Engineer: The target is a nitroreductase family deazaflavin-dependent oxidoreductase from a Deltaproteobacteria bacterium: MSRLKPHPIFTPMNLKEGSSVVAHLTTIGRKTGQPRTVELRFVYYRGRFYASSSRVQGKHWCQNMLKNPAVEMKVKGETVACIATRVTDDDLRTEILTSRASPRDMDRVVFEIKPRS

The starting design is a 67-residue minibinder: SPRERAYRILLILYVAIKLGLLSEEEKEEVYRIIDRLEEKFKVDFYNNIEEEEFEEIARIIRRRQQQ

Predicted structure:
């Protein structure tokens, strides 16, 4: 995985590579078209945020992002427009899932949330 | 607080699921409870669980199973 530059909004935040951060994710409701916000803990890595689930079908935030990848992150008080995609690179998926101490669930879908340009 | 109590309940339930202590029918019932609480608080609690807390509960349960 090539190293990516952090989006300029993240530079003052001093986020450590591989650390976790609690943030708010806003997705567009797949049925209502209305914004829906959920609190999640994300892994920060190379300018992007990562979250996972083993229950993608039952999670609104997962289903909403699969239908509409335009999402919003609120991180340390800053709101950032982002694009959410499913990670298909198996090495990256594994790296993210093992970045937390003692992960016990490797059968998870990982989403990458990248700032828009 | 109600949110902290929900976190504690869900921590135990997620550990029970991961240790294989529940039948498929019981997991279904537990996931319905989890989904209701996560919707109420607008939090995905699994992603918020601290690994140290997860491992502590898992150790307690395993120790009891060895008896």
């Amino acid at each position: 995985m090539s190293r990516l530059k952090p989006h300029p909004i993240f530079t003052p935040m001093n986020l450590k590579e591989g650390s976790s951060v609690v943030a708010h994710l806003t997705t567009i409701g797949r049925k209502t078209g209305q914004p829906r916000t959920v609190e999640l803990r994300f892994v920060y890595y190379r300018g992007r945020f990562y979250a996972s689930s083993s229950r993608v079908q039952g999670k609104h935030w997962c289903q909403n992002m699969l239908k509409n990848p335009a999402v919003e992150m609120k991180v340390k008080g800053e709101t950032v427009a982002c694009i959410a995609t499913r990670v298909t690179d198996d090495d990256l998926r594994t790296e993210i899932l093992t970045s937390r101490a003692s992960p016990r669930d490797m059968d998870r879908v990982v989403f990458e949330i990248k700032p828009r340009s | 607080s109600p949110r902290e109590r929900a976190y504690r309940i869900l921590l135990i339930l997620y550990v029970a699921i991961k240790l294989g202590l529940l039948s498929e029918e019981e997991k279904e019932e537990v996931y319905r409870i989890i989904d209701r609480l996560e919707e109420k608080f607008k939090v995905d609690f699994y992603n918020n669980i601290e690994e140290e807390e997860f491992e502590e509960i898992a150790r307690i349960i395993r120790r009891r199973q060895q008896q």

How does it sit?

Analyst: All structures and binding effects here are model predictions, so experiments might show otherwise. The loop between the binder's second and third helices follows a target strand, with binder Lys42 and Asp44 pairing backbone to backbone with target Glu39. The second helix presents acidic side chains to target Arg36, Arg55 and Lys59. From the first helix, Arg3 and Lys18 form salt bridges with target Glu39 and Asp105.

Engineer: Is it true, as my colleague thinks, that E39D+V43M binds more poorly than the starting design?

Analyst: Yes, the prediction agrees. Binder Glu39 bridges to target Arg36, whereas the shorter aspartate only grazes target His60. Binder Val43 rests against target Glu39, which methionine hardly reaches. Either replacement could be responsible.

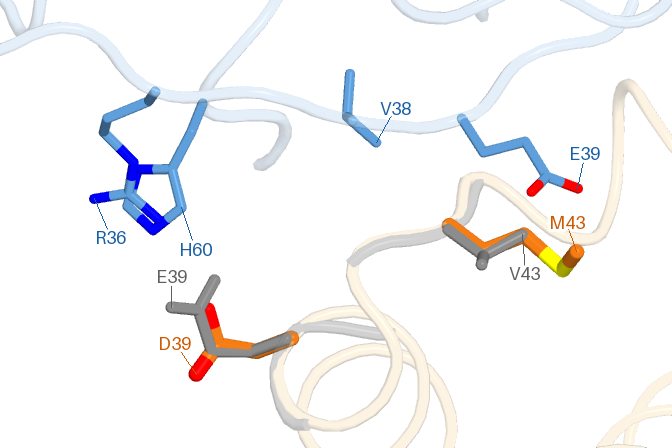
E39D+V43M near target Arg36, Val38, Glu39 and His60, with old side chains gray, new ones orange and target residues blue. These views use one predicted model apiece and draw its polar contacts as dashes; the discussion ignores those that don't recur across predictions.

Engineer: Would the binder bind better or worse after K42G+Y46E?

Analyst: Better, as modelled, and this becomes the running best. Glycine keeps the backbone bond to target Glu39 while removing a positive charge near target Arg36. Binder Glu46 trades tyrosine's packing against target Arg108 for salt bridges to Arg55 and Lys59. Both plausibly suit this basic surface, but the trial cannot divide the credit.

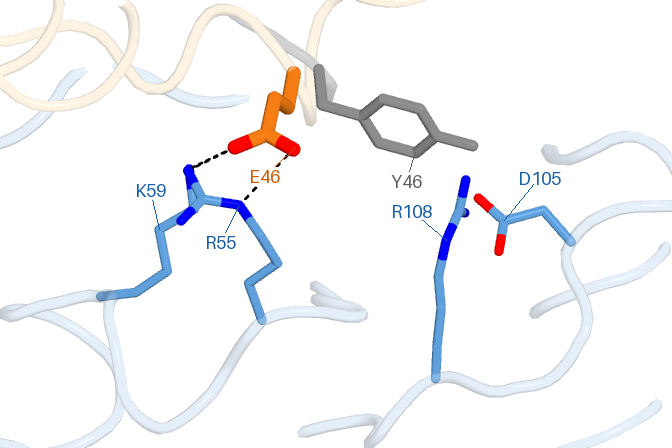
Y46E among target Arg55, Lys59, Asp105 and Arg108.

Engineer: Give a verdict on R3Y: tighter, looser or the same?

Analyst: Looser, by prediction. Binder Arg3 pairs with target Glu39, while tyrosine finds no lasting partner. New contacts elsewhere, including binder Glu46 with target Arg108, apparently cannot make up for that charge pair.

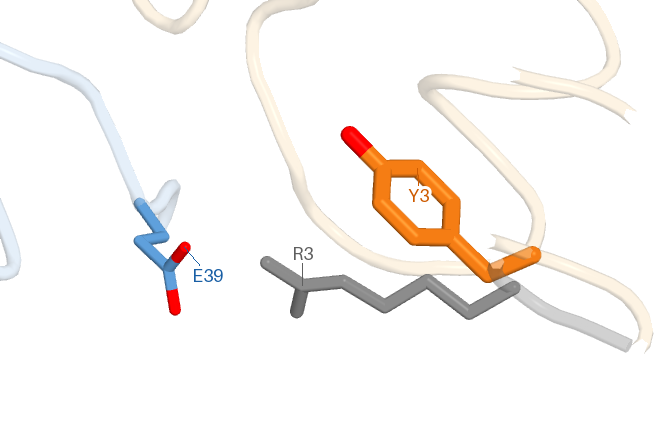
R3Y beside target Glu39.

Engineer: Does D44P+E50L lose or gain affinity relative to the running best?

Analyst: It loses a great deal of predicted affinity, and the binder cannot be reliably placed. Binder Asp44 normally bonds with target Glu39, Lys59 and Trp61, and binder Glu50 with target Arg41. Proline lacks both a carboxylate and a backbone amide hydrogen, making it a likely culprit, though it is not tried alone.

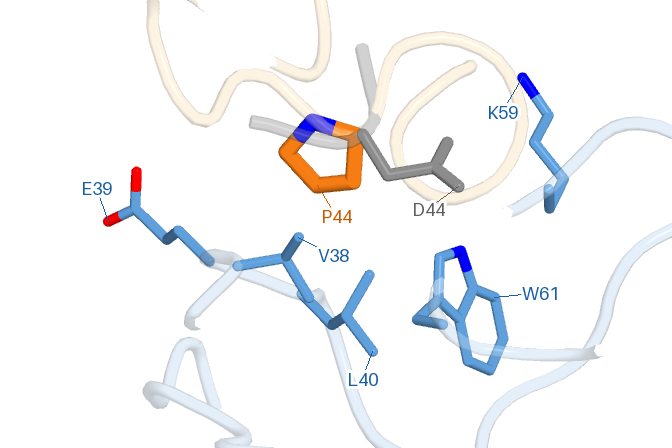
D44P with target Glu39, Leu40, Lys59 and Trp61.

Engineer: What is your best estimate: does N47S strengthen, weaken or preserve binding?

Analyst: It preserves it, by this estimate, so the running best keeps Asn47. Serine gives up contacts with target Leu40 and Ser52 but retains hydrogen bonds to Arg41 and Arg100. A small polar residue seems sufficient.

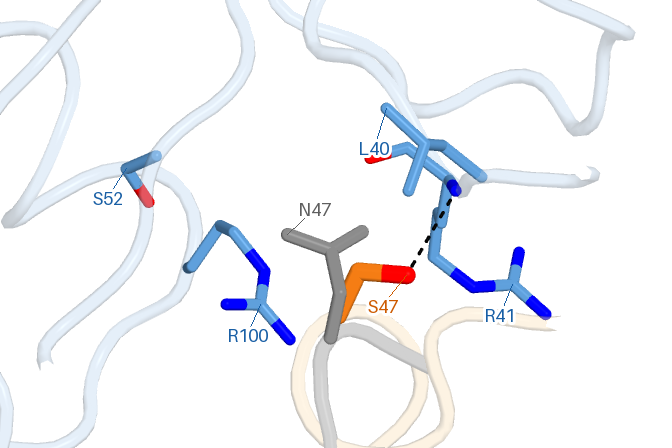
N47S amid target Leu40, Arg41, Ser52 and Arg100.

Engineer: Is it true that E39Q+E46A would leave binding unaffected?

Analyst: No, computed binding drops sharply. The binder's two glutamates bridge to target Arg36, Arg55 and Lys59, whereas glutamine and alanine only brush the surface. This suggests that negative charge matters here, without showing which site matters more.

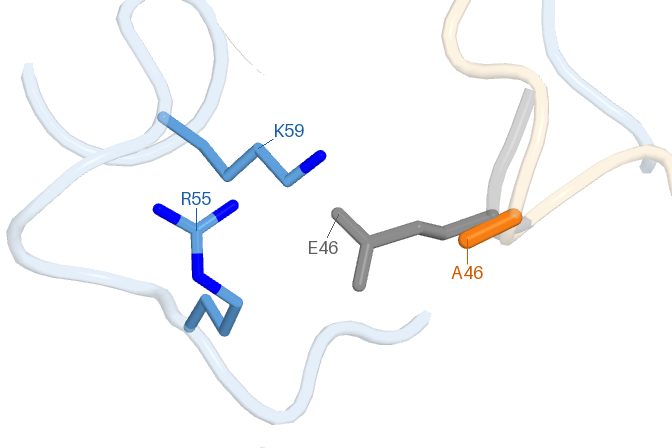
E46A with target Arg55 and Lys59.

Engineer: My colleague expects N47F+E50D to bind more poorly than the running best. Is that so?

Analyst: Yes, far more poorly in the prediction, with no trustworthy bound arrangement. Binder Asn47 lies against the target backbone at Arg41 and Ser52, where a ring may not fit. Shortening binder Glu50 might also strain its bridge to target Arg41. There are no new contacts to check either idea against.

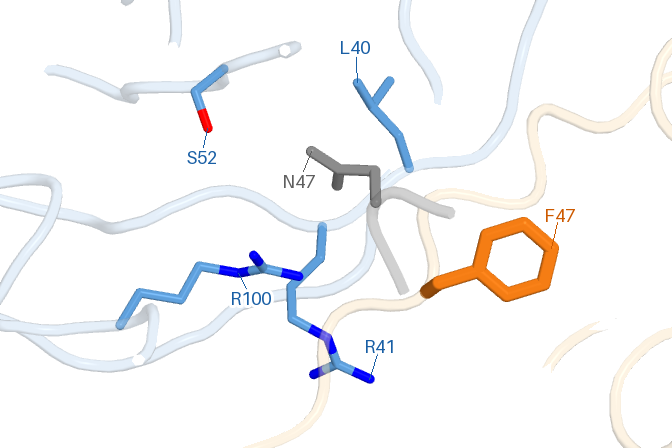
N47F laid onto the earlier design's pose, near target Leu40, Arg41, Ser52 and Arg100.

Engineer: Is binding better or worse after R3F+D35A?

Analyst: Much worse, as computed. The salt bridges from binder Arg3 to target Glu39 and from binder Asp35 to target Arg55 vanish, and neither new residue holds a contact. Binder Glu28 picks up target Arg55, apparently without compensating.

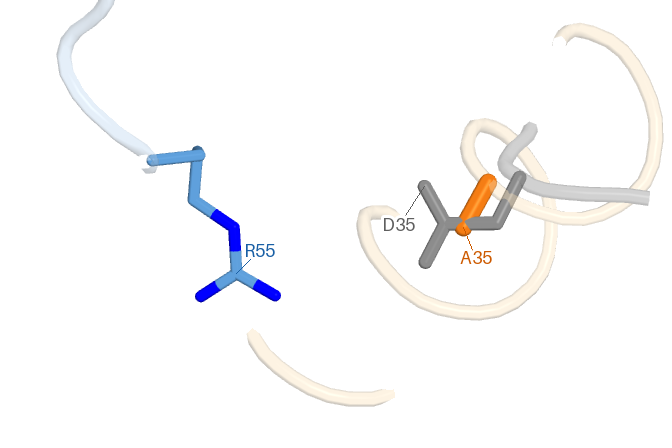
D35A beside target Arg55.

Engineer: What is the verdict on R3N+E46L: tighter, looser or the same?

Analyst: Far looser, in the model. Asparagine loses the arginine's hold on target Glu39, and leucine merely skims target Arg55 and Lys59, where glutamate forms salt bridges. Lost charge pairing is again the likely cause.

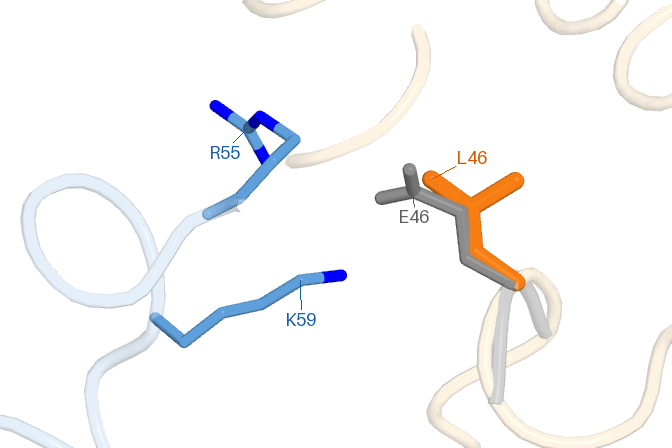
E46L with target Arg55 and Lys59.

Engineer: Does I34Q+G42H gain or lose affinity?

Analyst: It is predicted to lose affinity, and the local contacts do not explain why. Binder position 34 stays marginal, and histidine keeps glycine's backbone bond to target Glu39. Contacts shift elsewhere, with binder Asn47 releasing target Arg100, but neither replacement can be singled out.

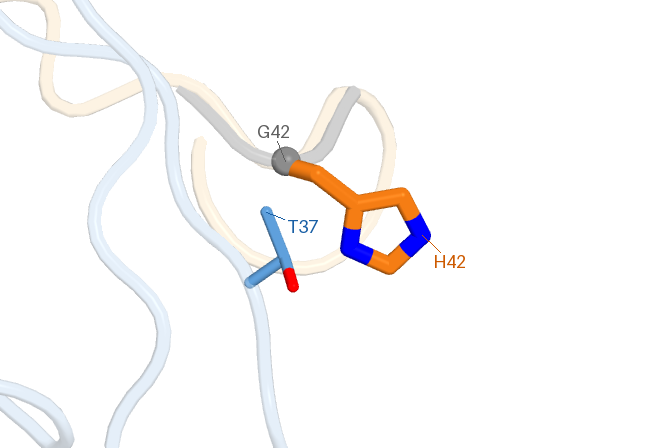
G42H near target Thr37.

Engineer: Would you estimate that N47Y+N48Q strengthens, weakens or preserves binding?

Analyst: It weakens it greatly, by this estimate. Tyrosine leans on target Arg41 and Ala51 but loses binder Asn47's hydrogen bonds to target Arg41, Ser52 and Arg100. Binder Gln48 bonds to target Glu39 instead of the Arg41 backbone. The loop may be losing its close polar fit.

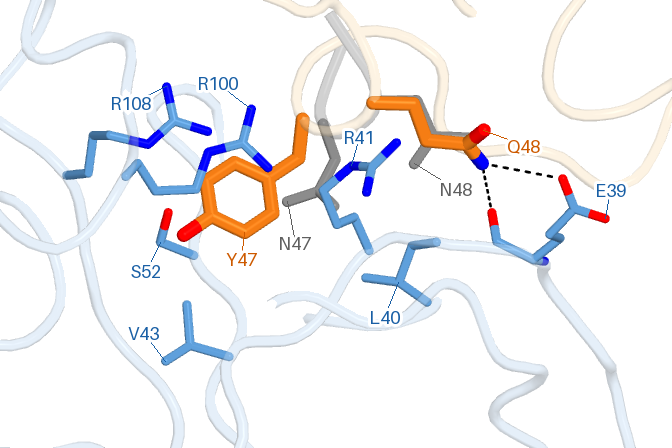
N47Y+N48Q among target Glu39, Leu40, Arg41, Ser52 and Arg100.

Engineer: Would E46Q+E50F leave binding unaffected?

Analyst: No, binding is expected to drop. Glutamine makes a hydrogen bond to target Ser54 in place of the bridges to Arg55 and Lys59. Phenylalanine lies against target Arg41 without pairing with its charge. Together, these neutral contacts seem poorer substitutes.

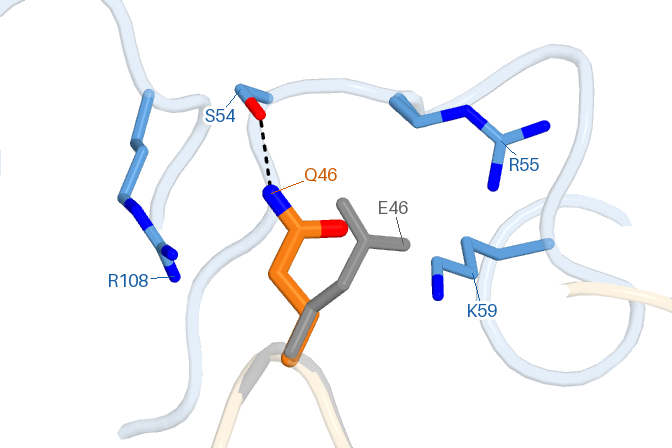
E46Q with target Ser54, Arg55, Lys59 and Arg108.

Engineer: My colleague expects N48F to bind more poorly than the running best. Is that so?

Analyst: No, it is predicted to bind more strongly, and it becomes the running best. Binder Asn48 offers a side-chain hydrogen bond to the target Arg41 backbone. Phenylalanine instead settles against target Val22, Leu40 and Arg41, while its own backbone bonds to Arg41. Covering this largely nonpolar patch probably explains the gain.

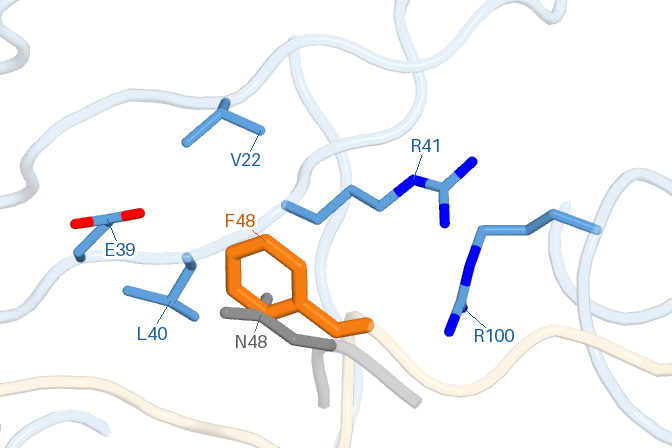
N48F with target Val22, Leu40 and Arg41.

Engineer: With Phe48 in place, would the binder bind better or worse after N47S?

Analyst: Neither, the prediction is similar, and Asn47 stays. Serine exchanges contacts with target Ala51 and Ser52 for packing and hydrogen bonds at Arg41, and it still holds Arg100. That looks like an even trade.

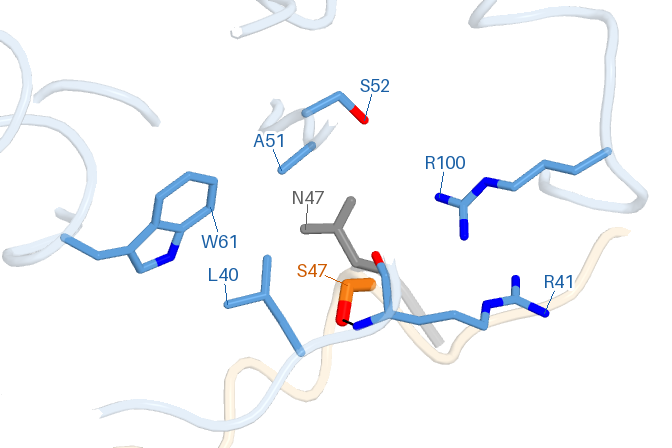
N47S near target Arg41, Ala51, Ser52 and Arg100.

Engineer: Give a verdict on K18E+F48L: tighter, looser or the same?

Analyst: Looser, as modelled. Reversing binder Lys18's charge removes its bridge to target Asp105 and its bond to Ser54, leaving it against Arg104. Leucine still covers target Val22 and Leu40 but lacks the ring's packing against Arg41. Either loss could matter.

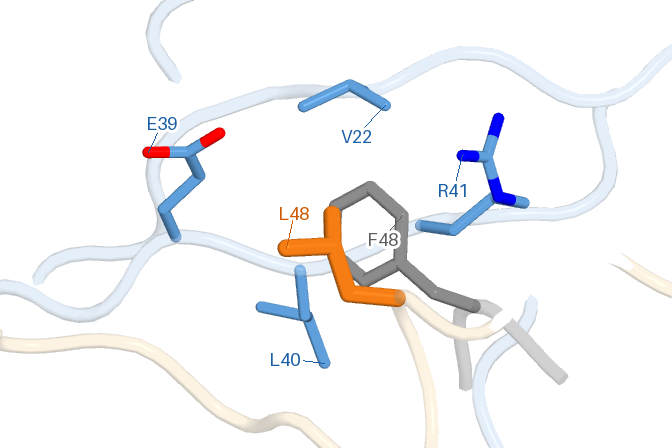
F48L with target Val22, Leu40 and Arg41.

Engineer: Does N47S+E50L lose or gain affinity relative to the running best?

Analyst: Neither is predicted, so the pair is not carried forward. Serine again engages target Arg41, while leucine gives up binder Glu50's salt bridge to that residue and rests on target Ala101. The bridge appears dispensable, at least in this setting.

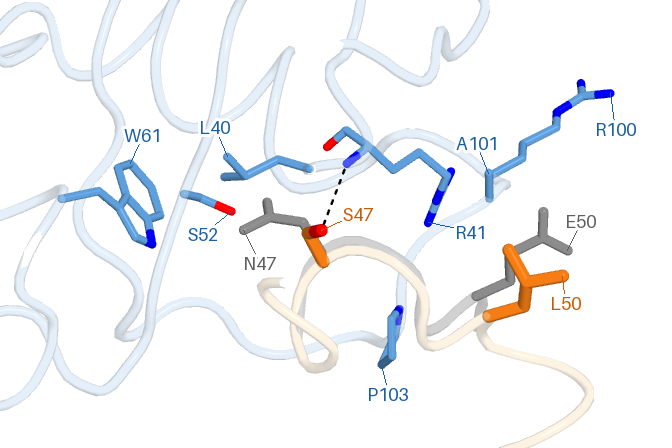
N47S+E50L among target Leu40, Arg41, Arg100, Ala101 and Pro103.

Engineer: Which design is best overall?

Analyst: The one carrying K42G+Y46E+N48F, which has a confidently modelled interface and is predicted to bind better than the start: SPRERAYRILLILYVAIKLGLLSEEEKEEVYRIIDRLEEKFGVDFENFIEEEEFEEIARIIRRRQQQ

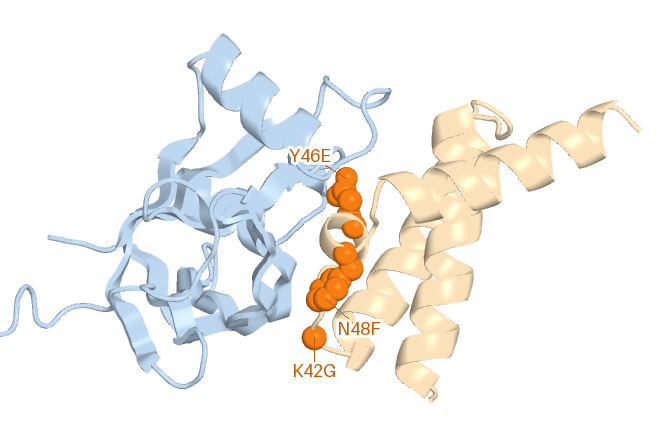
The whole final complex, with the target pale blue, the binder pale orange and side chains that differ from the start as orange spheres.

Engineer: What does this target want from a binder?

Analyst: The predictions favor a loop that pairs its backbone with target Glu39, here through binder Gly42 and Asp44. At binder position 46 they favor glutamate, which in the final design reaches target Ser53, Ser54 and Lys59. Every trial removing it fares worse, although each includes another replacement. Binder position 47 suits a small polar residue, asparagine or serine, and position 48 suits phenylalanine over target Val22, Leu40 and Arg41. Binder position 50 can tolerate leucine, at least alongside Ser47.

Around the loop, they favor complementary charges. The clearest case is binder Arg3 opposite target Glu39. Support for binder Lys18 opposite target Asp105, and for binder Asp35 and Glu39 opposite target Arg55 and Arg36, comes only from paired replacements. With the same caution, the predictions argue against breaking those charge pairs, putting proline at binder position 44 or placing an aromatic ring at position 47.